User: What surface of the target does this nanobody cover? The target is a helix-turn-helix transcriptional regulator from Bacillales.

Target sequence: MRKWAEVKTSIESISDDRKKELEYLVGIVTVIREKRKQLGWTQQELAEKAGLKQSAIARLEGAAAIPSSTTMFKVAIALGLKIKLVEQED

Starting nanobody: QVQLQESGGGLVQAGGSLRLSCAASGTDVSRNFNGWYRQAPGKEREFVAAIISARIEIYADSVKGRFTISRDNAKNTVYLQMNSLKPEDTAVYYCAVFEYGEGPLDVTAYWGQGTQVTVSS

Here is the predicted structure of the unmutated complex.
């Protein structure tokens, strides 16, 4: 059985694109959660304002699954956030 | 030891511009996501802008179109360009760096000491 450190390094090396996708998700989720807390809203209140079930907010904030683009935009609109995608240059 | 130092604040007339800088040490801004927050007297700290891996920018509605977040990875520095400033933008502006831990949900926030921006009418 390989040690976790060896497995982590191998996974990190093989899945650079997957790691970046996860980093994007975690970054967006962090901003969303902090904005909800800043407004003093519960997950249920955010869900109601976004037209979603509370469980969808809980899954989004827990980074349990990649949300649909519709879910992401509904949440951003409810929180008063604008998300801009930019082309990355190396 | 992670340290963040904001600069570029000051007094400016309404309609003017300022560029804030946040020089980081002890962490690599290119491997993390970065943000700007602000706190006006008597109010809670509020989100202004964030940049995630140079591909995603997020802005509060109140600043969209007027403020632009950016970073210079070679200088390990995050910027906030503030145009068309209004008196309601008066606040202490804080730089934030969010470091990923070993797991994707393991995020640690580091904050600067802040720089004052005052917009006179």
């Amino acid at each position: 059985m390989r040690k976790w450190a060896e497995v982590k390094t191998s996974i990190e090396s093989i899945s650079d694109d997957r790691k970046k996708e996860l980093e994007y998700l975690v970054g967006i989720v962090t901003v969303i959660r902090e904005k909800r807390k800043q407004l003093g809203w519960t997950q249920q209140e955010l869900a109601e304002k976004a037209g979603l079930k509370q469980s969808a907010i809980a899954r989004l904030e827990g980074a349990a699954a990649i949300p649909s683009s519709t879910t992401m935009f509904k949440v951003a609109i409810a929180l008063g956030l604008k998300i801009k995608l930019v082309e990355q240059e190396d | 030891q992670v340290q963040l130092q904001e600069s570029g604040g000051g007094l400016v007339q309404a309609g003017g511009s300022l560029r804030l800088s946040c020089a980081a040490s002890g962490t690599d801004v290119s491997r993390n996501f970065n943000g700007w927050y602000r706190q006006a007297p008597g109010k809670e700290r509020e989100f202004v802008a964030a940049i995630i891996s140079a591909r995603i920018e997020i802005y509060a509605d109140s600043v969209k179109g007027r403020f632009t977040i950016s970073r210079d990875n070679a200088k390990n520095t995050v910027y906030l360009q503030m145009n068309s400033l209004k008196p309601e933008d008066t606040a202490v502006y804080y730089c934030a760096v969010f470091e990923y831990g070993e797991g994707p949900l393991d995020v640690t926030a580091y904050w600067g000491q802040g720089t004052q921006v005052t917009v006179s009418s």

Advisor: It covers one face of a helix, an adjoining strand and nearby loops. Every structure and outcome here is computed, and none is measured. Numbering runs sequentially along each chain, without an antibody scheme.

User: Each mutant is built on the best design so far and compared with it. What do the nanobody substitutions phenylalanine 33 to lysine and isoleucine 58 to threonine do?

Advisor: Predicted binding is greatly reduced, with no reliable pose. Phe33 ordinarily rests on target Gly27 and Thr30, and Ile58 on target Ile28, Val31, Leu81 and Ile83. Polar replacements probably suit these largely nonpolar surfaces poorly.

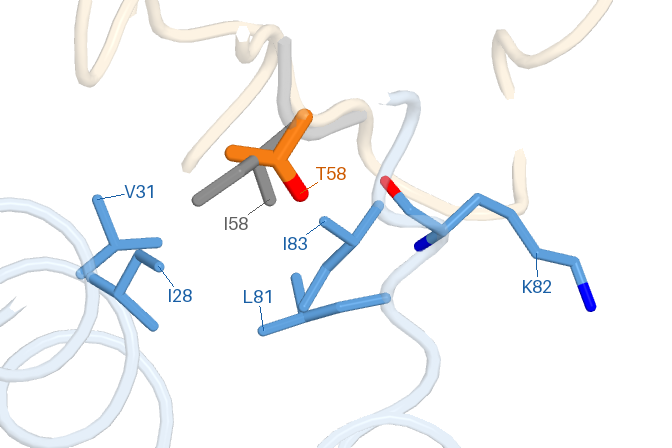
Isoleucine 58 to threonine, overlaid on the earlier pose near Ile28 and Leu81, with the old side chain gray, the new orange and target residues blue. Throughout, dashed lines are the polar contacts of just the one model drawn; the text follows the consensus of the predictions, so the two can differ.

User: And glutamate 102 to aspartate?

Advisor: Predicted binding is essentially unchanged. Glu102 grazes target Lys8, while the shorter aspartate brushes target Met1 through Trp4. Neither makes a substantial contact.

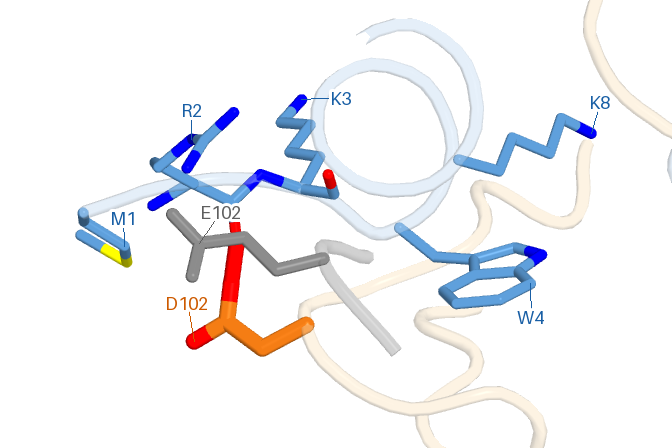
Glutamate 102 to aspartate, with target Met1 through Trp4 and Lys8.

User: What about phenylalanine 33 to serine with glutamate 57 to tryptophan?

Advisor: The predicted loss is large, and the pose becomes uncertain. Serine cannot match the ring's coverage of target Gly27 and Thr30. Tryptophan adds bulk where Glu57 touches target Val86 and forms a backbone hydrogen bond with target Lys84. Either could be responsible.

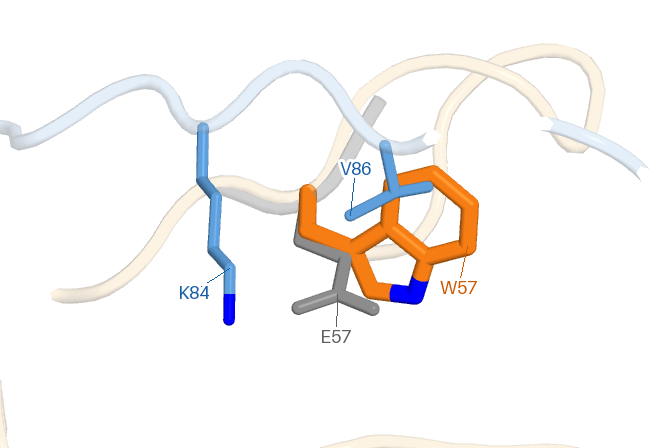
Glutamate 57 to tryptophan, overlaid on the earlier pose beside target Lys84 and Val86.

User: Proline 104 to arginine with leucine 105 to tryptophan?

Advisor: The pair is predicted to be tolerated, without a gain. Both residues at 104 only skim target Val26. Trp105 keeps leucine's contact with target Ala63 and trades Gly62 for Leu22 and Val26, suggesting room for a larger hydrophobic group.

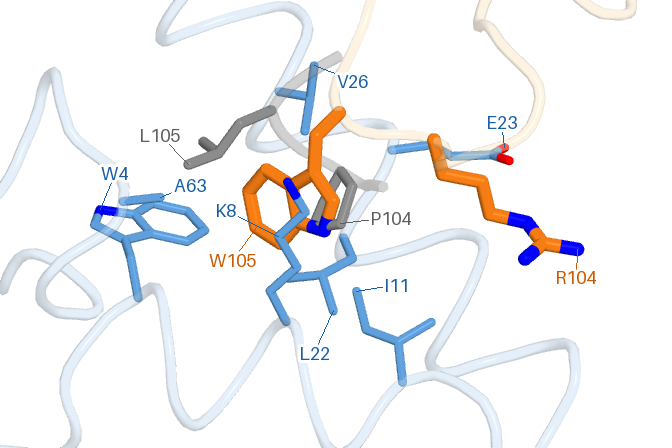
Proline 104 to arginine and leucine 105 to tryptophan, near target Leu22, Val26 and Ala63.

User: How does serine 53 to isoleucine fare with glutamate 57 to tyrosine?

Advisor: This mutant is far inferior by the score and has no dependable pose. Ser53 lies against target Tyr24, where a branched side chain may not fit, though the aromatic at 57 could also disturb pairing with the target strand.

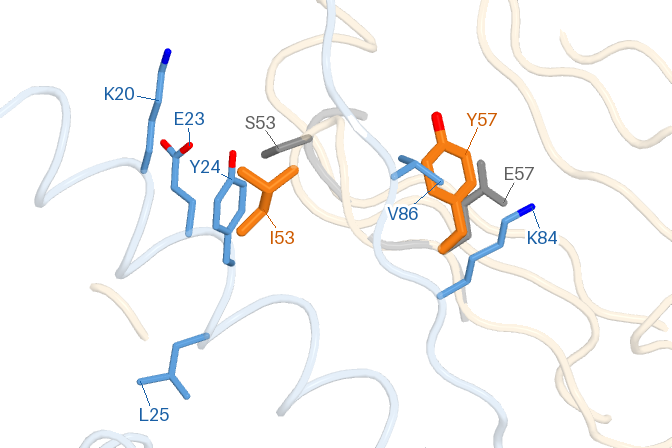
Serine 53 to isoleucine and glutamate 57 to tyrosine, overlaid on the earlier pose near target Tyr24, Lys84 and Val86.

User: Isoleucine 56 to glutamate, alone?

Advisor: It is predicted to be severely damaging, leaving the placement unresolved. Ile56 nestles among target Tyr24, Ile28 and Leu85, and burying a charge in that hydrophobic patch is probably costly.

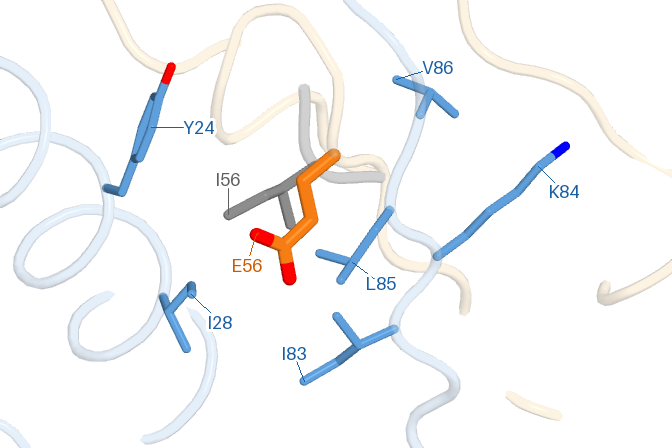
Isoleucine 56 to glutamate, overlaid on the earlier pose among target Tyr24, Ile28 and Leu85.

User: Asparagine 34 to glutamine?

Advisor: Predicted binding is improved, making this the best design so far. Neither residue touches the target consistently, so the effect seems indirect. Elsewhere, nanobody Glu57 gains a salt bridge to target Lys84, and nanobody Leu105 reaches target Glu61.

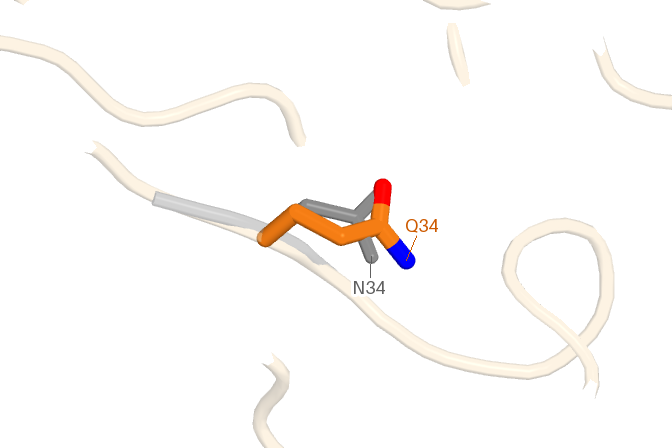
Asparagine 34 to glutamine, with no target residue close enough to draw.

User: Then alanine 54 to proline with glutamate 57 to leucine?

Advisor: The modelled interface improves, and both substitutions join Gln34. Position 54 still only grazes target Val86. Leu57 keeps the backbone bond to target Lys84 and the contact with Val86 but gives up the salt bridge, while nanobody Arg55 stops resting on target Tyr24. These contacts don't explain the gain. Proline may stiffen the loop, or leucine may better suit the neighboring valine.

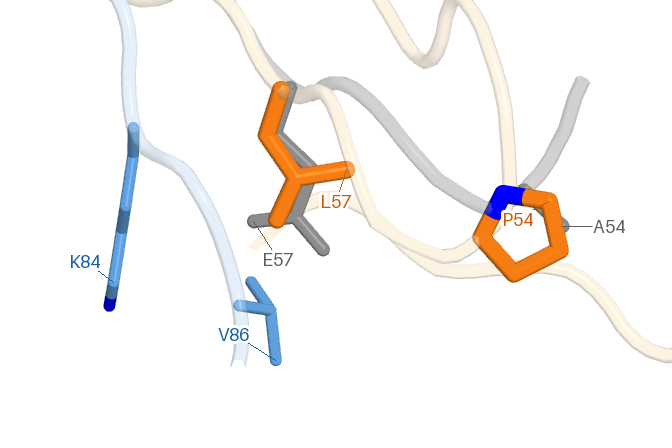
Alanine 54 to proline and glutamate 57 to leucine, beside target Lys84 and Val86.

User: What happens with phenylalanine 33 to isoleucine?

Advisor: Predicted binding is sharply reduced, and no trustworthy pose emerges. This lone substitution suggests that hydrophobicity is not enough. Target Gly27 has no side chain, leaving a shallow spot beside Thr30 that a flat ring probably covers better than isoleucine, lysine or serine.

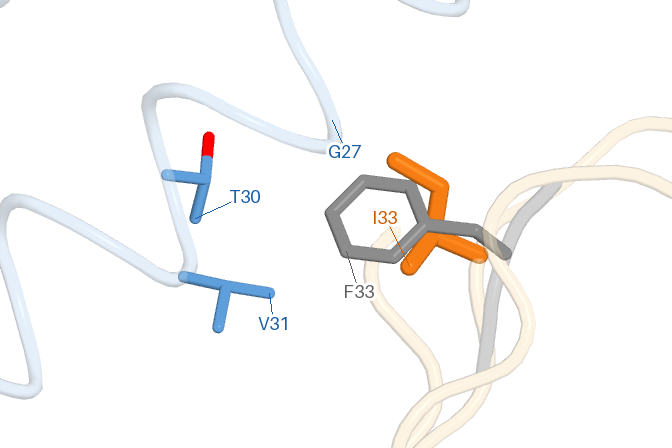
Phenylalanine 33 to isoleucine, overlaid on the earlier pose by target Gly27, Thr30 and Val31.

User: Serine 53 to isoleucine with arginine 55 to serine?

Advisor: There is a large predicted loss, with the pose in doubt. Arg55 normally bonds backbone to backbone with target Val86 and leans on Gln88, which serine may be too short to reach. Both Ile53 mutants fare badly, consistent with crowding at target Tyr24, but neither isolates that substitution.

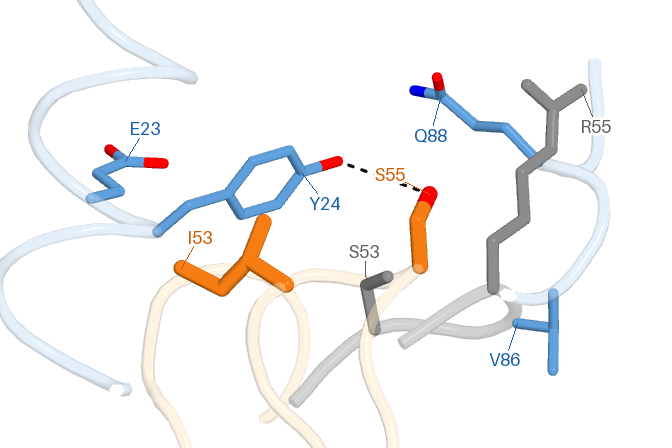
Serine 53 to isoleucine and arginine 55 to serine, near target Tyr24, Val86 and Gln88.

User: Proline 104 to isoleucine with alanine 109 to lysine?

Advisor: The pair is predicted to be advantageous and is carried forward. In the preceding design, Pro104 rests on target Trp4. Ile104 contacts target Arg2, Lys3, Trp4 and Val7 and forms a backbone hydrogen bond with Arg2, plausibly using the amide hydrogen that proline lacks. Lys109 forms a salt bridge with target Glu34, where alanine has no lasting contact. Nanobody Tyr37 also gains a hydrogen bond to that glutamate, and nanobody Phe98 settles on target Thr30. The credit cannot be divided between the substitutions.

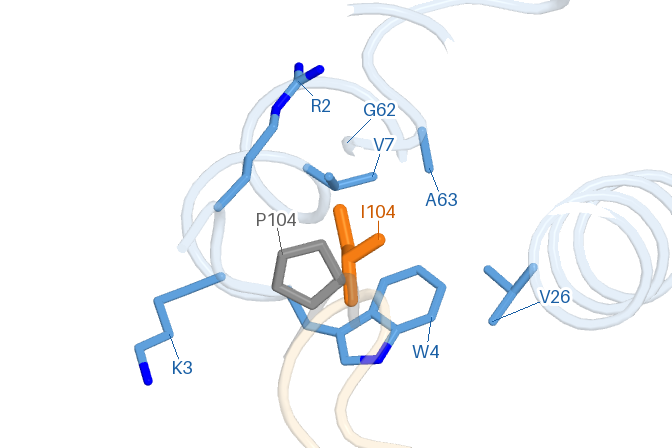
Proline 104 to isoleucine, with target Arg2, Lys3, Trp4 and Val7.

User: Tyrosine 100 to asparagine with glycine 103 to leucine?

Advisor: The modelled interface deteriorates drastically, with no convincing pose. Tyr100 lies on target Glu23 and Val26 and hydrogen-bonds to the Glu23 backbone, a span asparagine probably cannot cover. Gly103 just brushes target Arg2 through Trp4, but leucine could distort the nanobody loop.

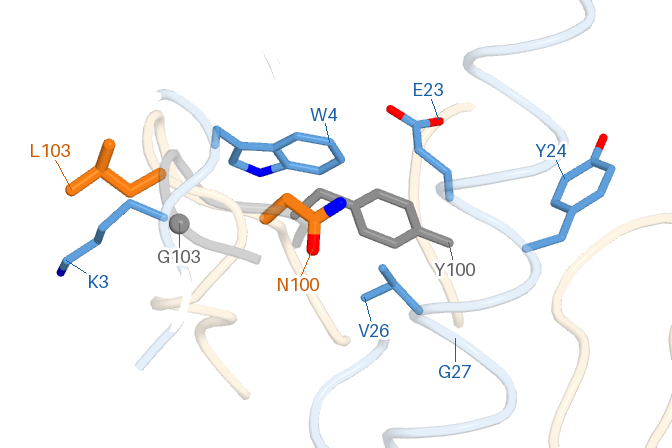
Tyrosine 100 to asparagine and glycine 103 to leucine, overlaid on the earlier pose near target Trp4, Glu23 and Val26.

User: And tyrosine 100 to arginine with aspartate 106 to methionine?

Advisor: Predicted binding is heavily reduced. Arg100 preserves the hydrogen bond and contact with target Glu23, but both it and nanobody Leu105 lose target Val26. Met106 drops aspartate's faint touch on target Met1. Covering the valine may therefore matter, although two residues change together.

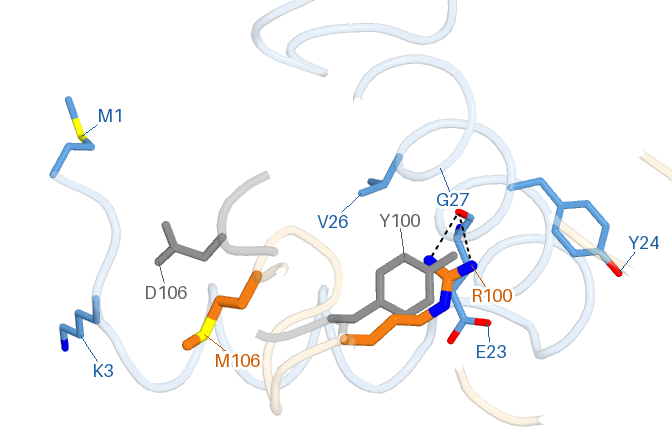
Tyrosine 100 to arginine and aspartate 106 to methionine, near target Met1, Glu23 and Val26.

User: Serine 53 to arginine with tyrosine 59 to asparagine?

Advisor: By the score, this mutant is much inferior. Arg53 only skims target Tyr24, against which serine sits closely. Asn59 retains the backbone bond to target Lys82, but nanobody Lys64 loses its contact with that residue. Either change could contribute.

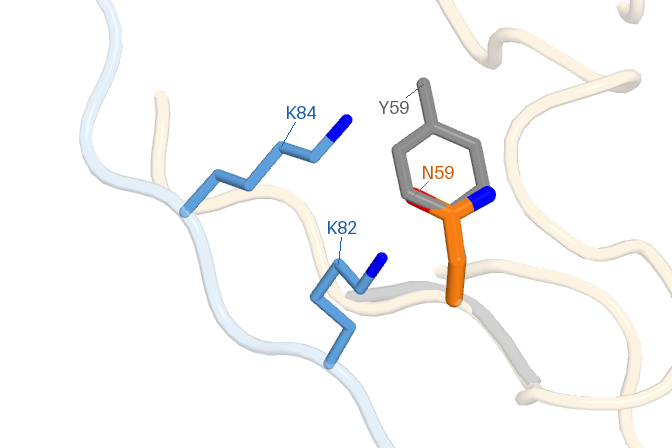
Tyrosine 59 to asparagine, beside target Lys82 and Lys84.

User: Tyrosine 59 to glycine with glycine 101 to leucine?

Advisor: This brings a clear predicted loss. Gly59 keeps the backbone bond to target Lys82, but Leu101 loses glycine's hydrogen bond to target Trp4. Nanobody Arg55, Lys64 and Ile104 lose contact with target Gln88, Lys82 and Trp4, respectively, and a new salt bridge from nanobody Asp106 to target Arg33 apparently does not compensate. Both mutants lacking Tyr59 lose the Lys64 contact, hinting that the ring supports this region.

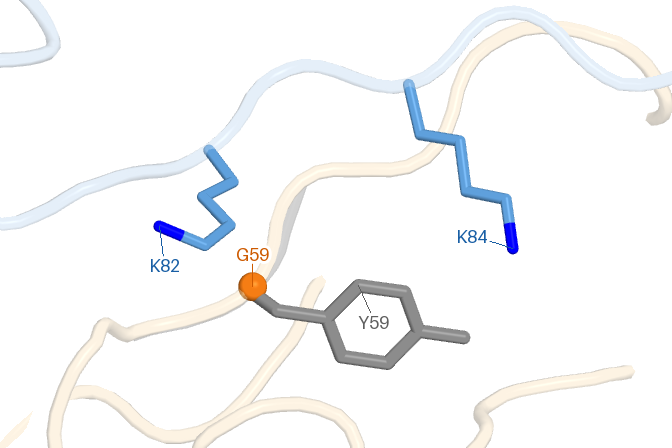
Tyrosine 59 to glycine, beside target Lys82 and Lys84.

User: Isoleucine 58 to aspartate with phenylalanine 98 to arginine?

Advisor: The pair is predicted to be highly damaging, and no pose is credible. Aspartate would put a charge among target Ile28, Val31, Leu81 and Ile83, while arginine replaces the ring on target Thr30. Both probably sacrifice nonpolar packing.

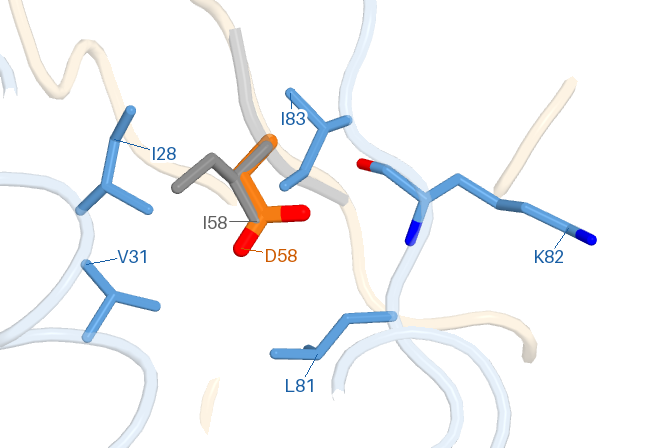
Isoleucine 58 to aspartate, overlaid on the earlier pose among target Ile28, Val31, Leu81 and Ile83.

User: Glutamate 102 to alanine?

Advisor: Predicted binding stays about the same, so Glu102 remains. A glancing contact with target Trp4 gives way to one with Lys8. With aspartate also tolerated, neither length nor charge seems important here.

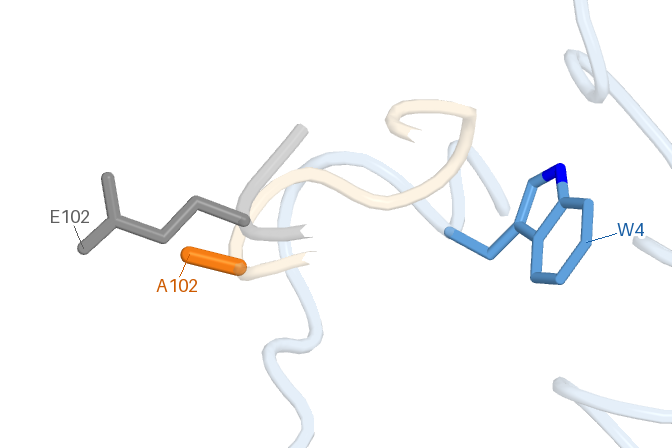
Glutamate 102 to alanine, near target Trp4.

User: Which design is best overall, and what does this target want?

Advisor: The best carries Gln34, Pro54, Leu57, Ile104 and Lys109. It is far superior to the start by the score, with a confidently modelled interface.

Final nanobody: QVQLQESGGGLVQAGGSLRLSCAASGTDVSRNFQGWYRQAPGKEREFVAAIISPRILIYADSVKGRFTISRDNAKNTVYLQMNSLKPEDTAVYYCAVFEYGEGILDVTKYWGQGTQVTVSS

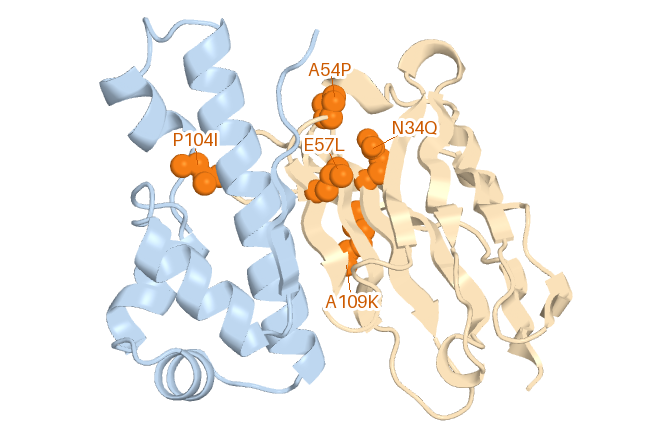
The final complex, with the target pale blue, the nanobody pale orange and side chains differing from the start as orange spheres.

The predictions favor a nanobody whose residues 55, 57, 59 and 61 pair their backbones with the target strand and its flanks. Hydrophobic Ile52, Ile56, Ile58 and Phe47 cover the patch between helix and strand, while the rings of Phe33, Phe98 and Tyr100 lie along the helix. At the edges, the predictions favor Ile104 against the target's N-terminus together with a positive charge at 109 facing target Glu34. Gln34 appears to help indirectly, and positions 102 and 105 allow some variation.

The clearest things to avoid are replacing the ring at 33 and putting a charge at 56. Paired substitutions also caution against polar residues at 58, bulk at 53, aromatics at 57, and giving up Tyr59, Tyr100 or the glycines at 101 and 103.